Scientist: The target is the dinitrogenase iron-molybdenum cofactor biosynthesis domain-containing protein from Symbiobacterium thermophilum.

Target sequence: MFALKGVQPVRIAVTALQPGPDSSVARALDRAPYLVVYDTATGTWQALDNRPVRKVSGCPADAAAELLERHRVDVLLTGTYGPAAYRALQDRFIRVRDGAAGTVRHAVSRFLQPAKATRHHHFQ

Starting minibinder: PLSGIDYDDPDEAVRLFREAARDDPELREEVDEFARQVESNPRRGGSNAARYRRRVRQLARKIDAAQ

Modelled complex:
Amino acid sequence: MFALKGVQPVRIAVTALQPGPDSSVARALDRAPYLVVYDTATGTWQALDNRPVRKVSGCPADAAAELLERHRVDVLLTGTYGPAAYRALQDRFIRVRDGAAGTVRHAVSRFLQPAKATRHHHFQ
Amino acid sequence: PLSGIDYDDPDEAVRLFREAARDDPELREEVDEFARQVESNPRRGGSNAARYRRRVRQLARKIDAAQ
């Protein structure tokens, strides 16, 4: 076995309106109908049905975080998140990033890119 | 390399990672997030121990790769 510098083994979930990588990113974990998972180790996509979390008698954010945990998700990309979602994810060592937009595929691609010099260009 | 170090003590892991990432703002930000997750999980039993070890290995590899 050789250690290859590059893509880190990580499972990335994105809140999604449709069950695939060409879906638009959905705004929030507890309202998203789907979670689309990309596994960098295998290069595969999997869609999870998140609709049942809105029907739980308890906290939908905690139910969604538990679903992600069962699927070994390391990081969630989403449009936004609130304190309940943040706490539920942090308690499970799941990282979260807001500001995801466009397609699921685009959000994952941006997350996997190496650090860029800046996301803000200064023209003076 | 950080990948070969024993991380049984999460506070020591945080200290080592902060030192190794001190000159890289994006890695430092990720290490600070890890530190917050450690604080959120003061007990490291059961499934939390496995998730902790997975996160530690991922972060150690990322820091090693940046050097």

Colleague: Every structure and outcome here reflects how a prediction model sees the interface, and none is a laboratory measurement.

Scientist: What happens in the first trial, with Glu33Asn/Tyr52Thr in the binder?

Colleague: Predicted binding is reduced, so the starting design remains the incumbent, our best so far. Its Glu33, in helix 2, lies against target Arg95 and forms a salt bridge with target Arg97, while Tyr52, in helix 3, rests on target Phe93. The variant has no reliable pose, so its contacts are unknown, but losing the charge or the ring could be responsible.

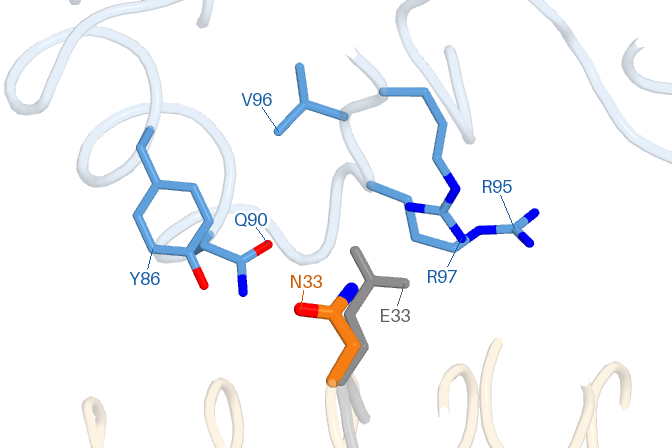
Glu33Asn overlaid on the incumbent's pose near target Arg95 and Arg97, with the old side chain gray, the new one orange and target residues blue. In every panel, a dashed line is a polar contact in that particular model; some don't hold up in repeat predictions, and the text doesn't count them.

Scientist: How does Glu26Gln/Ser40Trp fare?

Colleague: It reduces predicted binding and is dropped. Binder Glu26 only grazes target Ala115 and Lys116, and Ser40, also in helix 2, just reaches target Arg87, Gln90 and Asp91. Tryptophan may be too bulky beside that target helix, though the variant's placement is too uncertain to tell.

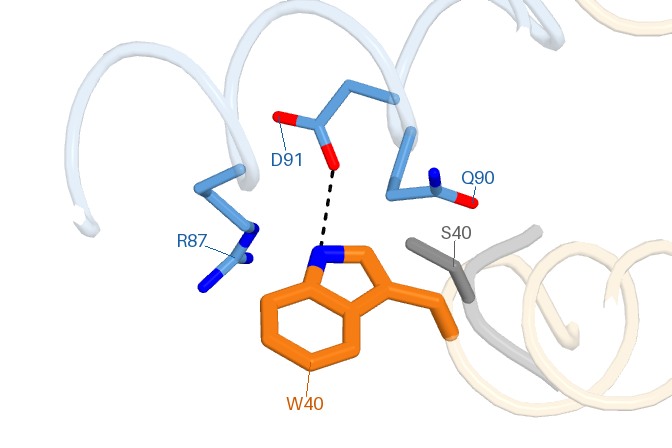
Ser40Trp with target Arg87, Gln90 and Asp91.

Scientist: And Asn41Asp/Arg55Phe?

Colleague: Predicted binding is reduced, with no dependable pose, and the incumbent stays. Binder Asn41, in helix 2, hydrogen bonds to the backbone of target Asp91 and sits against that residue and Phe93. Aspartate would give up the amide donor and bring like charges together. Binder Arg55, in helix 3, leans on target Phe93 and Arg95, and phenylalanine may fit differently there.

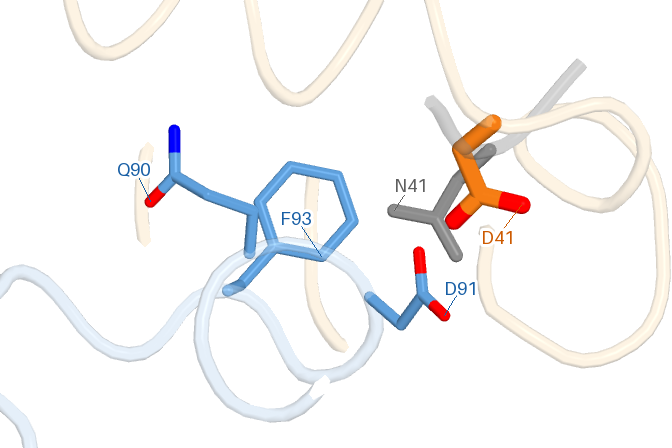
Asn41Asp superposed on the incumbent's pose, with target Asp91 and Phe93.

Scientist: What about Glu26Asp/Glu33Asp/Arg51Lys?

Colleague: The incumbent holds, as predicted binding is reduced. Binder Arg51, in helix 3, pairs with target Glu69, hydrogen bonds to the Arg92 backbone, and lies against both and Phe93. All the charges survive, but each side chain is shorter, so reach may matter. The model cannot place this variant with confidence.

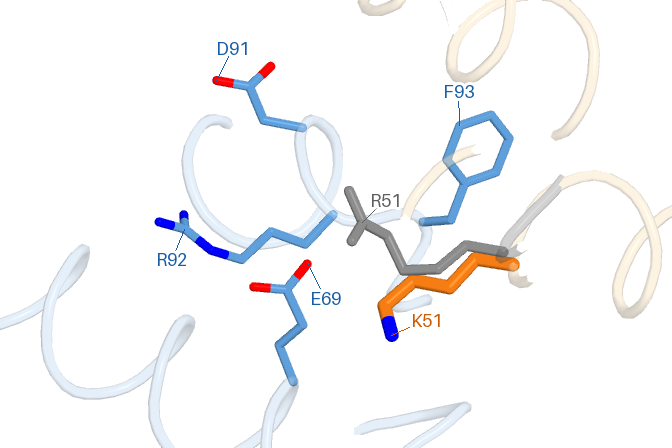
Arg51Lys beside target Glu69, Arg92 and Phe93.

Scientist: Next is Arg36His/Gln37Leu/Lys62Arg.

Colleague: That set reduces predicted binding and is discarded. In binder helix 2, Arg36 hydrogen bonds to target Tyr86. Gln37 bonds to target Gln90 and the Ile94 backbone while nestling against Gln90 and Phe93. Leucine's side chain cannot make those bonds, which may explain the unsettled pose. Binder Lys62 merely brushes target Gln8.

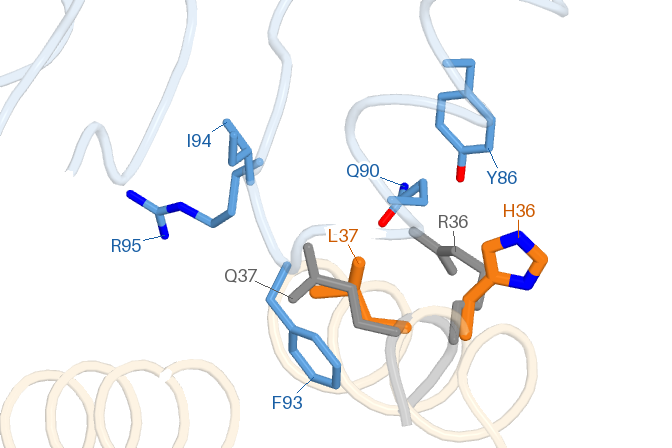
Gln37Leu and Arg36His with target Tyr86, Gln90, Phe93 and Ile94.

Scientist: What does Glu33Arg/Arg55Met do?

Colleague: Predicted binding is reduced, and neither edit is kept. Methionine would remove the like-charge pairing of binder Arg55 with target Arg95. However, arginine at binder position 33 would swap a salt bridge for likely repulsion from target Arg95 and Arg97. No trustworthy pose emerges to confirm either effect.

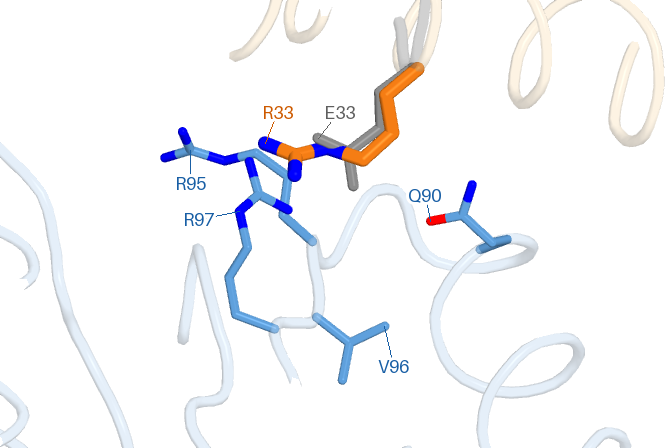
Glu33Arg laid onto the incumbent's pose, near target Arg95 and Arg97.

Scientist: How about Asn41Gln/Tyr52Thr?

Colleague: Both are set aside, because predicted binding is reduced and the docking is uncertain. Glutamine keeps the amide of binder Asn41, but its extra carbon could misalign it with the target Asp91 backbone. Threonine also offers target Phe93 far less surface than tyrosine does.

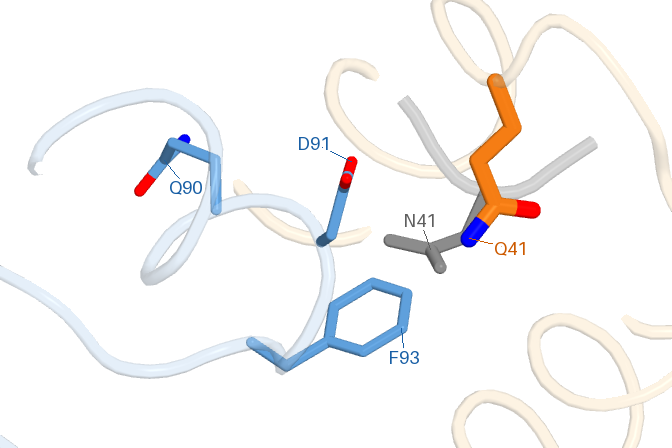
Asn41Gln next to target Gln90, Asp91 and Phe93.

Scientist: And Gln37Asn/Ser47Asp?

Colleague: The pair leaves predicted binding reduced and the incumbent in place. Asparagine may be too short to span target Gln90 and Ile94 as binder Gln37 does. Ser47, in a binder loop, sits just within reach of target Glu69, which could repel an aspartate. Without a firm pose, both ideas are inferences.

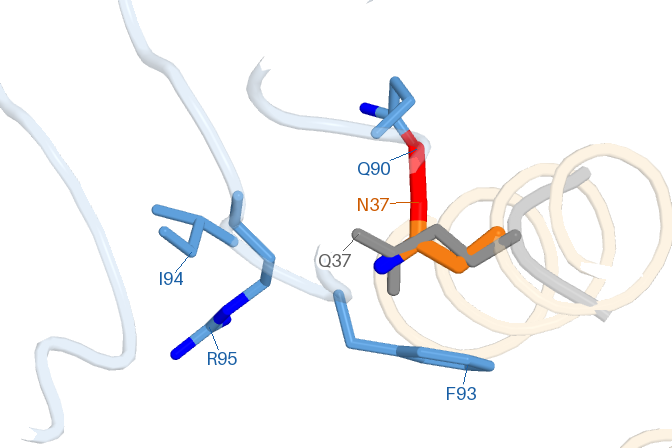
Gln37Asn with target Gln90, Phe93 and Ile94.

Scientist: What comes of Gln37Val/Gln58Arg/Lys62Met?

Colleague: Reduced predicted binding, with no clear placement, so the edits go. Valine lacks the polar tip of binder Gln37. Gln58, in binder helix 3, hydrogen bonds to target Asp74 and the Pro9 backbone, and the longer arginine might overshoot them. Lys62 has little contact to lose.

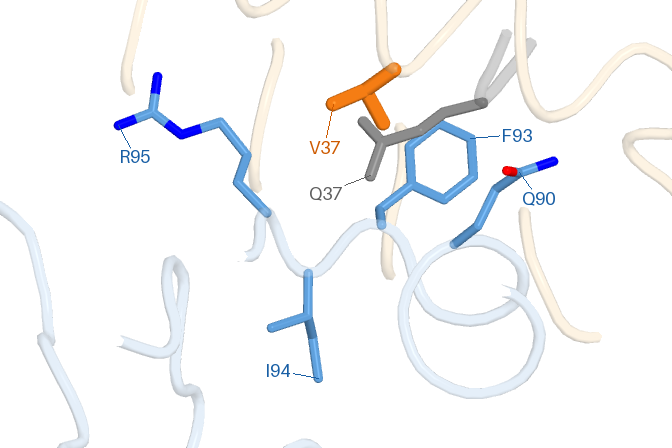
Gln37Val facing target Gln90, Phe93 and Ile94.

Scientist: Then Glu26Asp/Asn41Gln/Tyr52Glu?

Colleague: Predicted binding is reduced, and the incumbent stands. Binder position 26 is peripheral, so I suspect the other edits, although no reliable pose is available. Both alter residues touching target Phe93, and glutamate would put a charge where Tyr52 offers an aromatic ring.

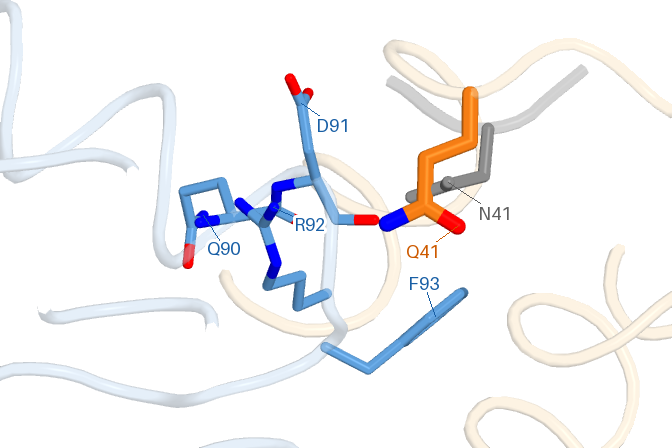
Asn41Gln overlaid on the incumbent's pose, beside target Asp91 and Phe93.

Scientist: Where does Gln37His/Ser40His/Arg51Lys land?

Colleague: Behind the incumbent, with predicted binding reduced and the pose in doubt. Histidine can hydrogen bond, but rigid rings at binder positions 37 and 40 might crowd target Gln90. Lysine may also fail to reproduce the contacts of binder Arg51 around target Glu69 and Arg92.

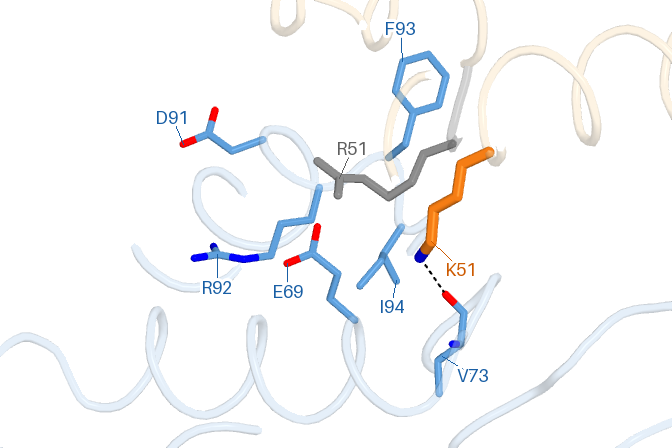
Arg51Lys among target Glu69, Arg92, Phe93 and Ile94.

Scientist: What about Asn41Phe/Gln58Tyr?

Colleague: These reduce predicted binding and are not retained. Each replaces a binder amide with a large ring, putting at risk the hydrogen bonds to target Asp91, Pro9 and Asp74. Those partners may suit compact polar groups, though the model finds no convincing arrangement to inspect.

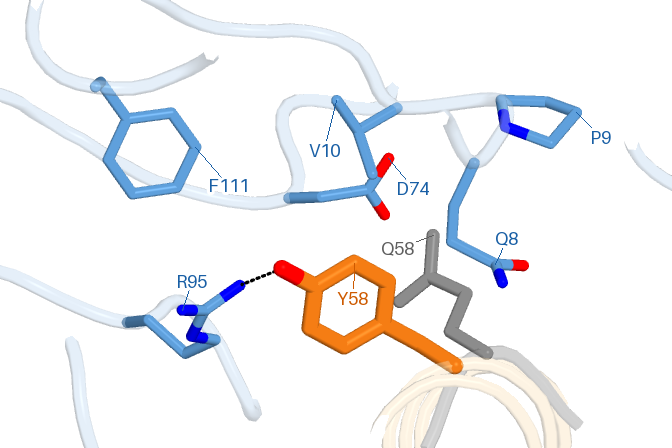
Gln58Tyr with target Gln8, Pro9 and Asp74.

Scientist: And Glu26Val/Gln37Asn?

Colleague: Predicted binding is reduced, so the incumbent is unaltered. The variant cannot be placed securely. Since binder Glu26 hardly meets the target, shortening Gln37 away from target Gln90 and Ile94 seems the likelier cause, but valine could also weaken the binder's helix.

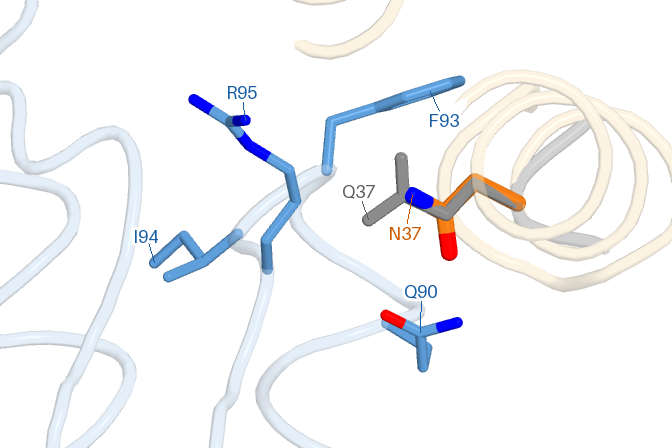
Gln37Asn superposed on the incumbent's pose, near target Gln90, Phe93 and Ile94.

Scientist: How does Arg54Val/Arg55Met do?

Colleague: It is rejected, with reduced predicted binding and an unresolved pose. Binder Arg54, in helix 3, forms a salt bridge with target Asp74, and valine offers that carboxylate no polar partner. If methionine eases repulsion from target Arg95, it is not enough to compensate.

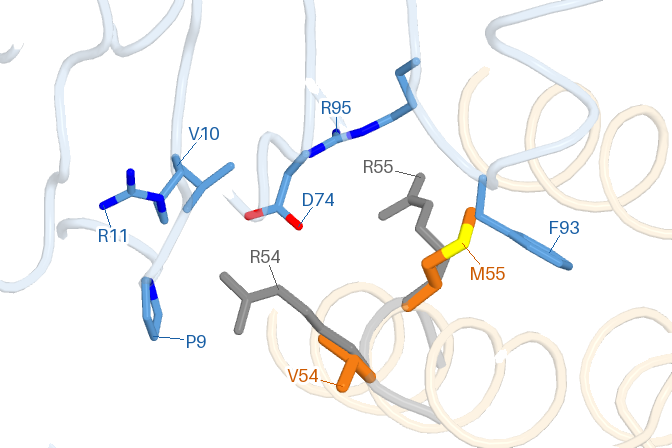
Arg54Val and Arg55Met laid onto the incumbent's pose, with target Asp74, Phe93 and Arg95.

Scientist: Next comes Ser40Ala/Arg51Tyr.

Colleague: Predicted binding is reduced, and we keep the incumbent. Alanine removes the hydroxyl of binder Ser40 near target Gln90 and Asp91. Tyrosine replaces flexible Arg51 with a stiff ring that may fit poorly between target Glu69 and Phe93. The pose is too doubtful to say which matters.

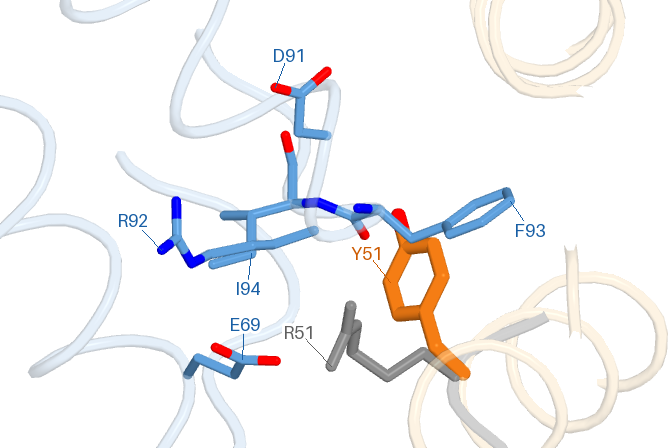
Arg51Tyr overlaid on the incumbent's pose, by target Glu69, Arg92 and Phe93.

Scientist: What happens with Glu33Lys/Arg55Leu?

Colleague: Neither is adopted, since predicted binding is reduced. Lysine would bring a positive charge toward target Arg95 and Arg97, and leucine would shorten the binder side chain resting on target Phe93 and Arg95. There is no credible pose, but the result fits a preference for glutamate at position 33.

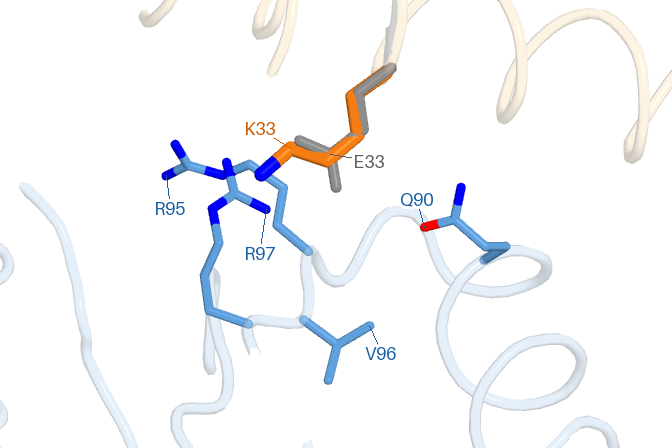
Glu33Lys superposed on the incumbent's pose, near target Arg95 and Arg97.

Scientist: And Asn48Ser/Val56Ala/Arg61Ser?

Colleague: Predicted binding is improved, and this variant becomes the incumbent. In binder helix 3, Arg61 only skimmed target Gln8, whereas Ser61 hydrogen bonds to the target Gly6 backbone. Binder loop residue 48 loses its faint touch on target Asp91 and Phe93, and position 56 has no lasting target contact before or after. Binder Glu30 also loses a salt bridge with target Arg95. The new bond may help, but no edit is isolated.

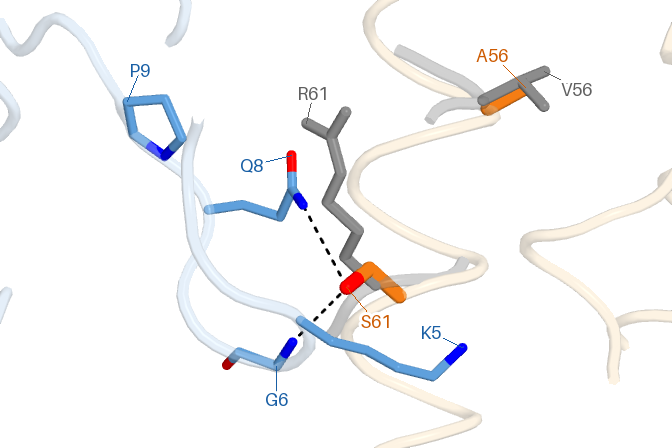
Arg61Ser and Val56Ala, with target Lys5, Gly6, Gln8 and Pro9.

Scientist: What does Pro42Leu/Arg54His do to that design?

Colleague: Predicted binding is improved by a large margin, and both edits join the incumbent. Binder His54 hydrogen bonds to target Asp74 in place of arginine's salt bridge, so a polar partner seems sufficient there. Position 42 makes no persistent target contact with either residue, but leucine generally suits a helix better than proline and may steady helix 2. Elsewhere, binder Ser40 now rests on target Gln90 and bonds to Asp91, and binder Ser48 bonds to target Glu69. The credit cannot be divided between the edits.

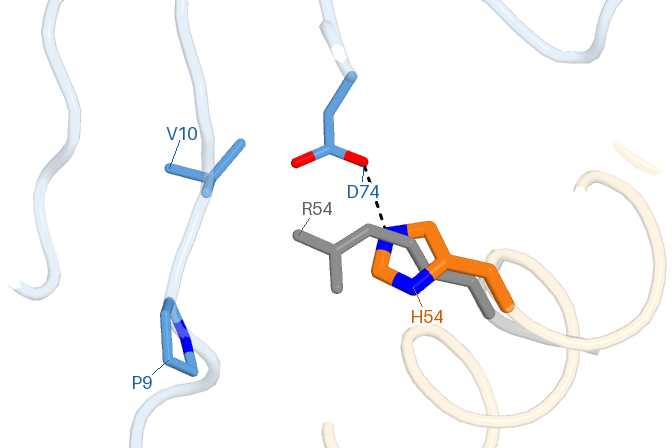
Arg54His with target Pro9, Val10 and Asp74.

Scientist: How about Arg51Met/Lys62Ala?

Colleague: This pair improves predicted binding and is carried forward. By now binder Arg51 lies against target Glu69 and Phe93 and hydrogen bonds to the backbones of Val73, Arg92 and Phe93. Met51 gives up those bonds, keeps the packing and adds target Ile94. A flexible, uncharged chain may suit this partly hydrophobic spot, which would fit the earlier results with lysine and tyrosine. Binder Asn41 also gains packing against target Asp91. Position 62 stays clear of the target, though its edit could contribute indirectly.

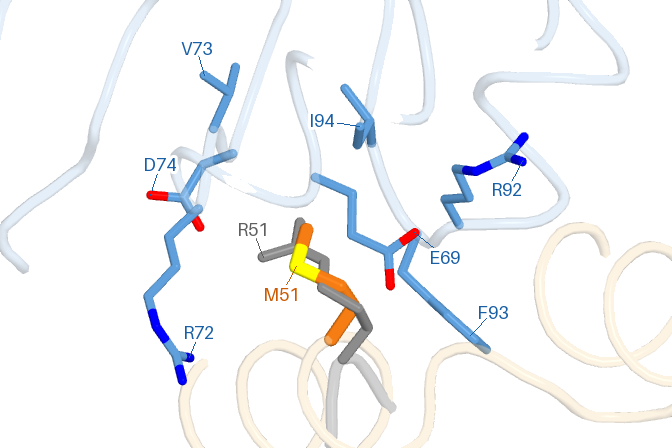
Arg51Met with target Glu69, Val73, Arg92, Phe93 and Ile94.

Scientist: Which design is best overall?

Colleague: That one, carrying Pro42Leu/Asn48Ser/Arg51Met/Arg54His/Val56Ala/Arg61Ser/Lys62Ala. Its predicted binding is greatly improved over the start, and its interface is modelled with confidence.

Final sequence: PLSGIDYDDPDEAVRLFREAARDDPELREEVDEFARQVESNLRRGGSSAAMYRHRARQLASAIDAAQ

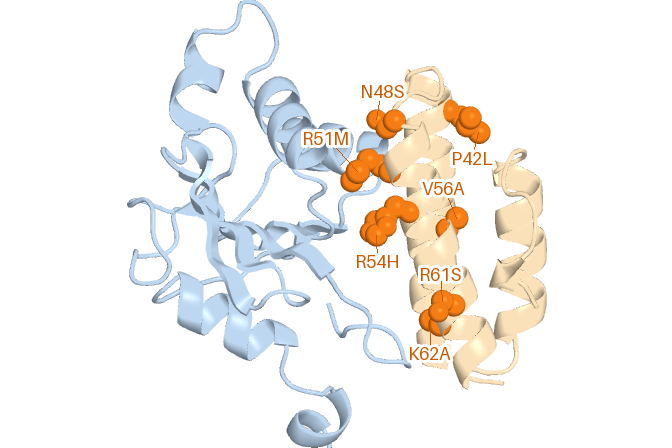
The whole final complex, with the target pale blue, the binder pale orange and side chains that differ from the start as orange spheres.

Scientist: So what does this target want from a binder?

Colleague: The predictions favor covering the target's loop residue Phe93 with aromatic and aliphatic side chains, here binder Phe34, Val38, Met51 and Tyr52, helped by Gln37 and Asn41.

Around that core, they favor polar groups of the right length. Binder Gln37 links target Gln90 to the Ile94 backbone, while Ser40 and Asn41 engage target Asp91. Binder Ser48 bonds to target Glu69, and His54 and Gln58 bond to target Asp74. Binder Glu33 supplies a negative charge by target Arg95 and Arg97. Binder Arg55 stays against target Arg95 despite their like charges, and no variant replacing it came out ahead.

The predictions argue against shortening, neutralizing or reversing binder Glu33, replacing the amides at 37, 41 and 58, removing the ring at 52, adding bulk at 40, or leaving position 54 nonpolar. Because the edits all came in combinations, these are patterns rather than rules established for any single position.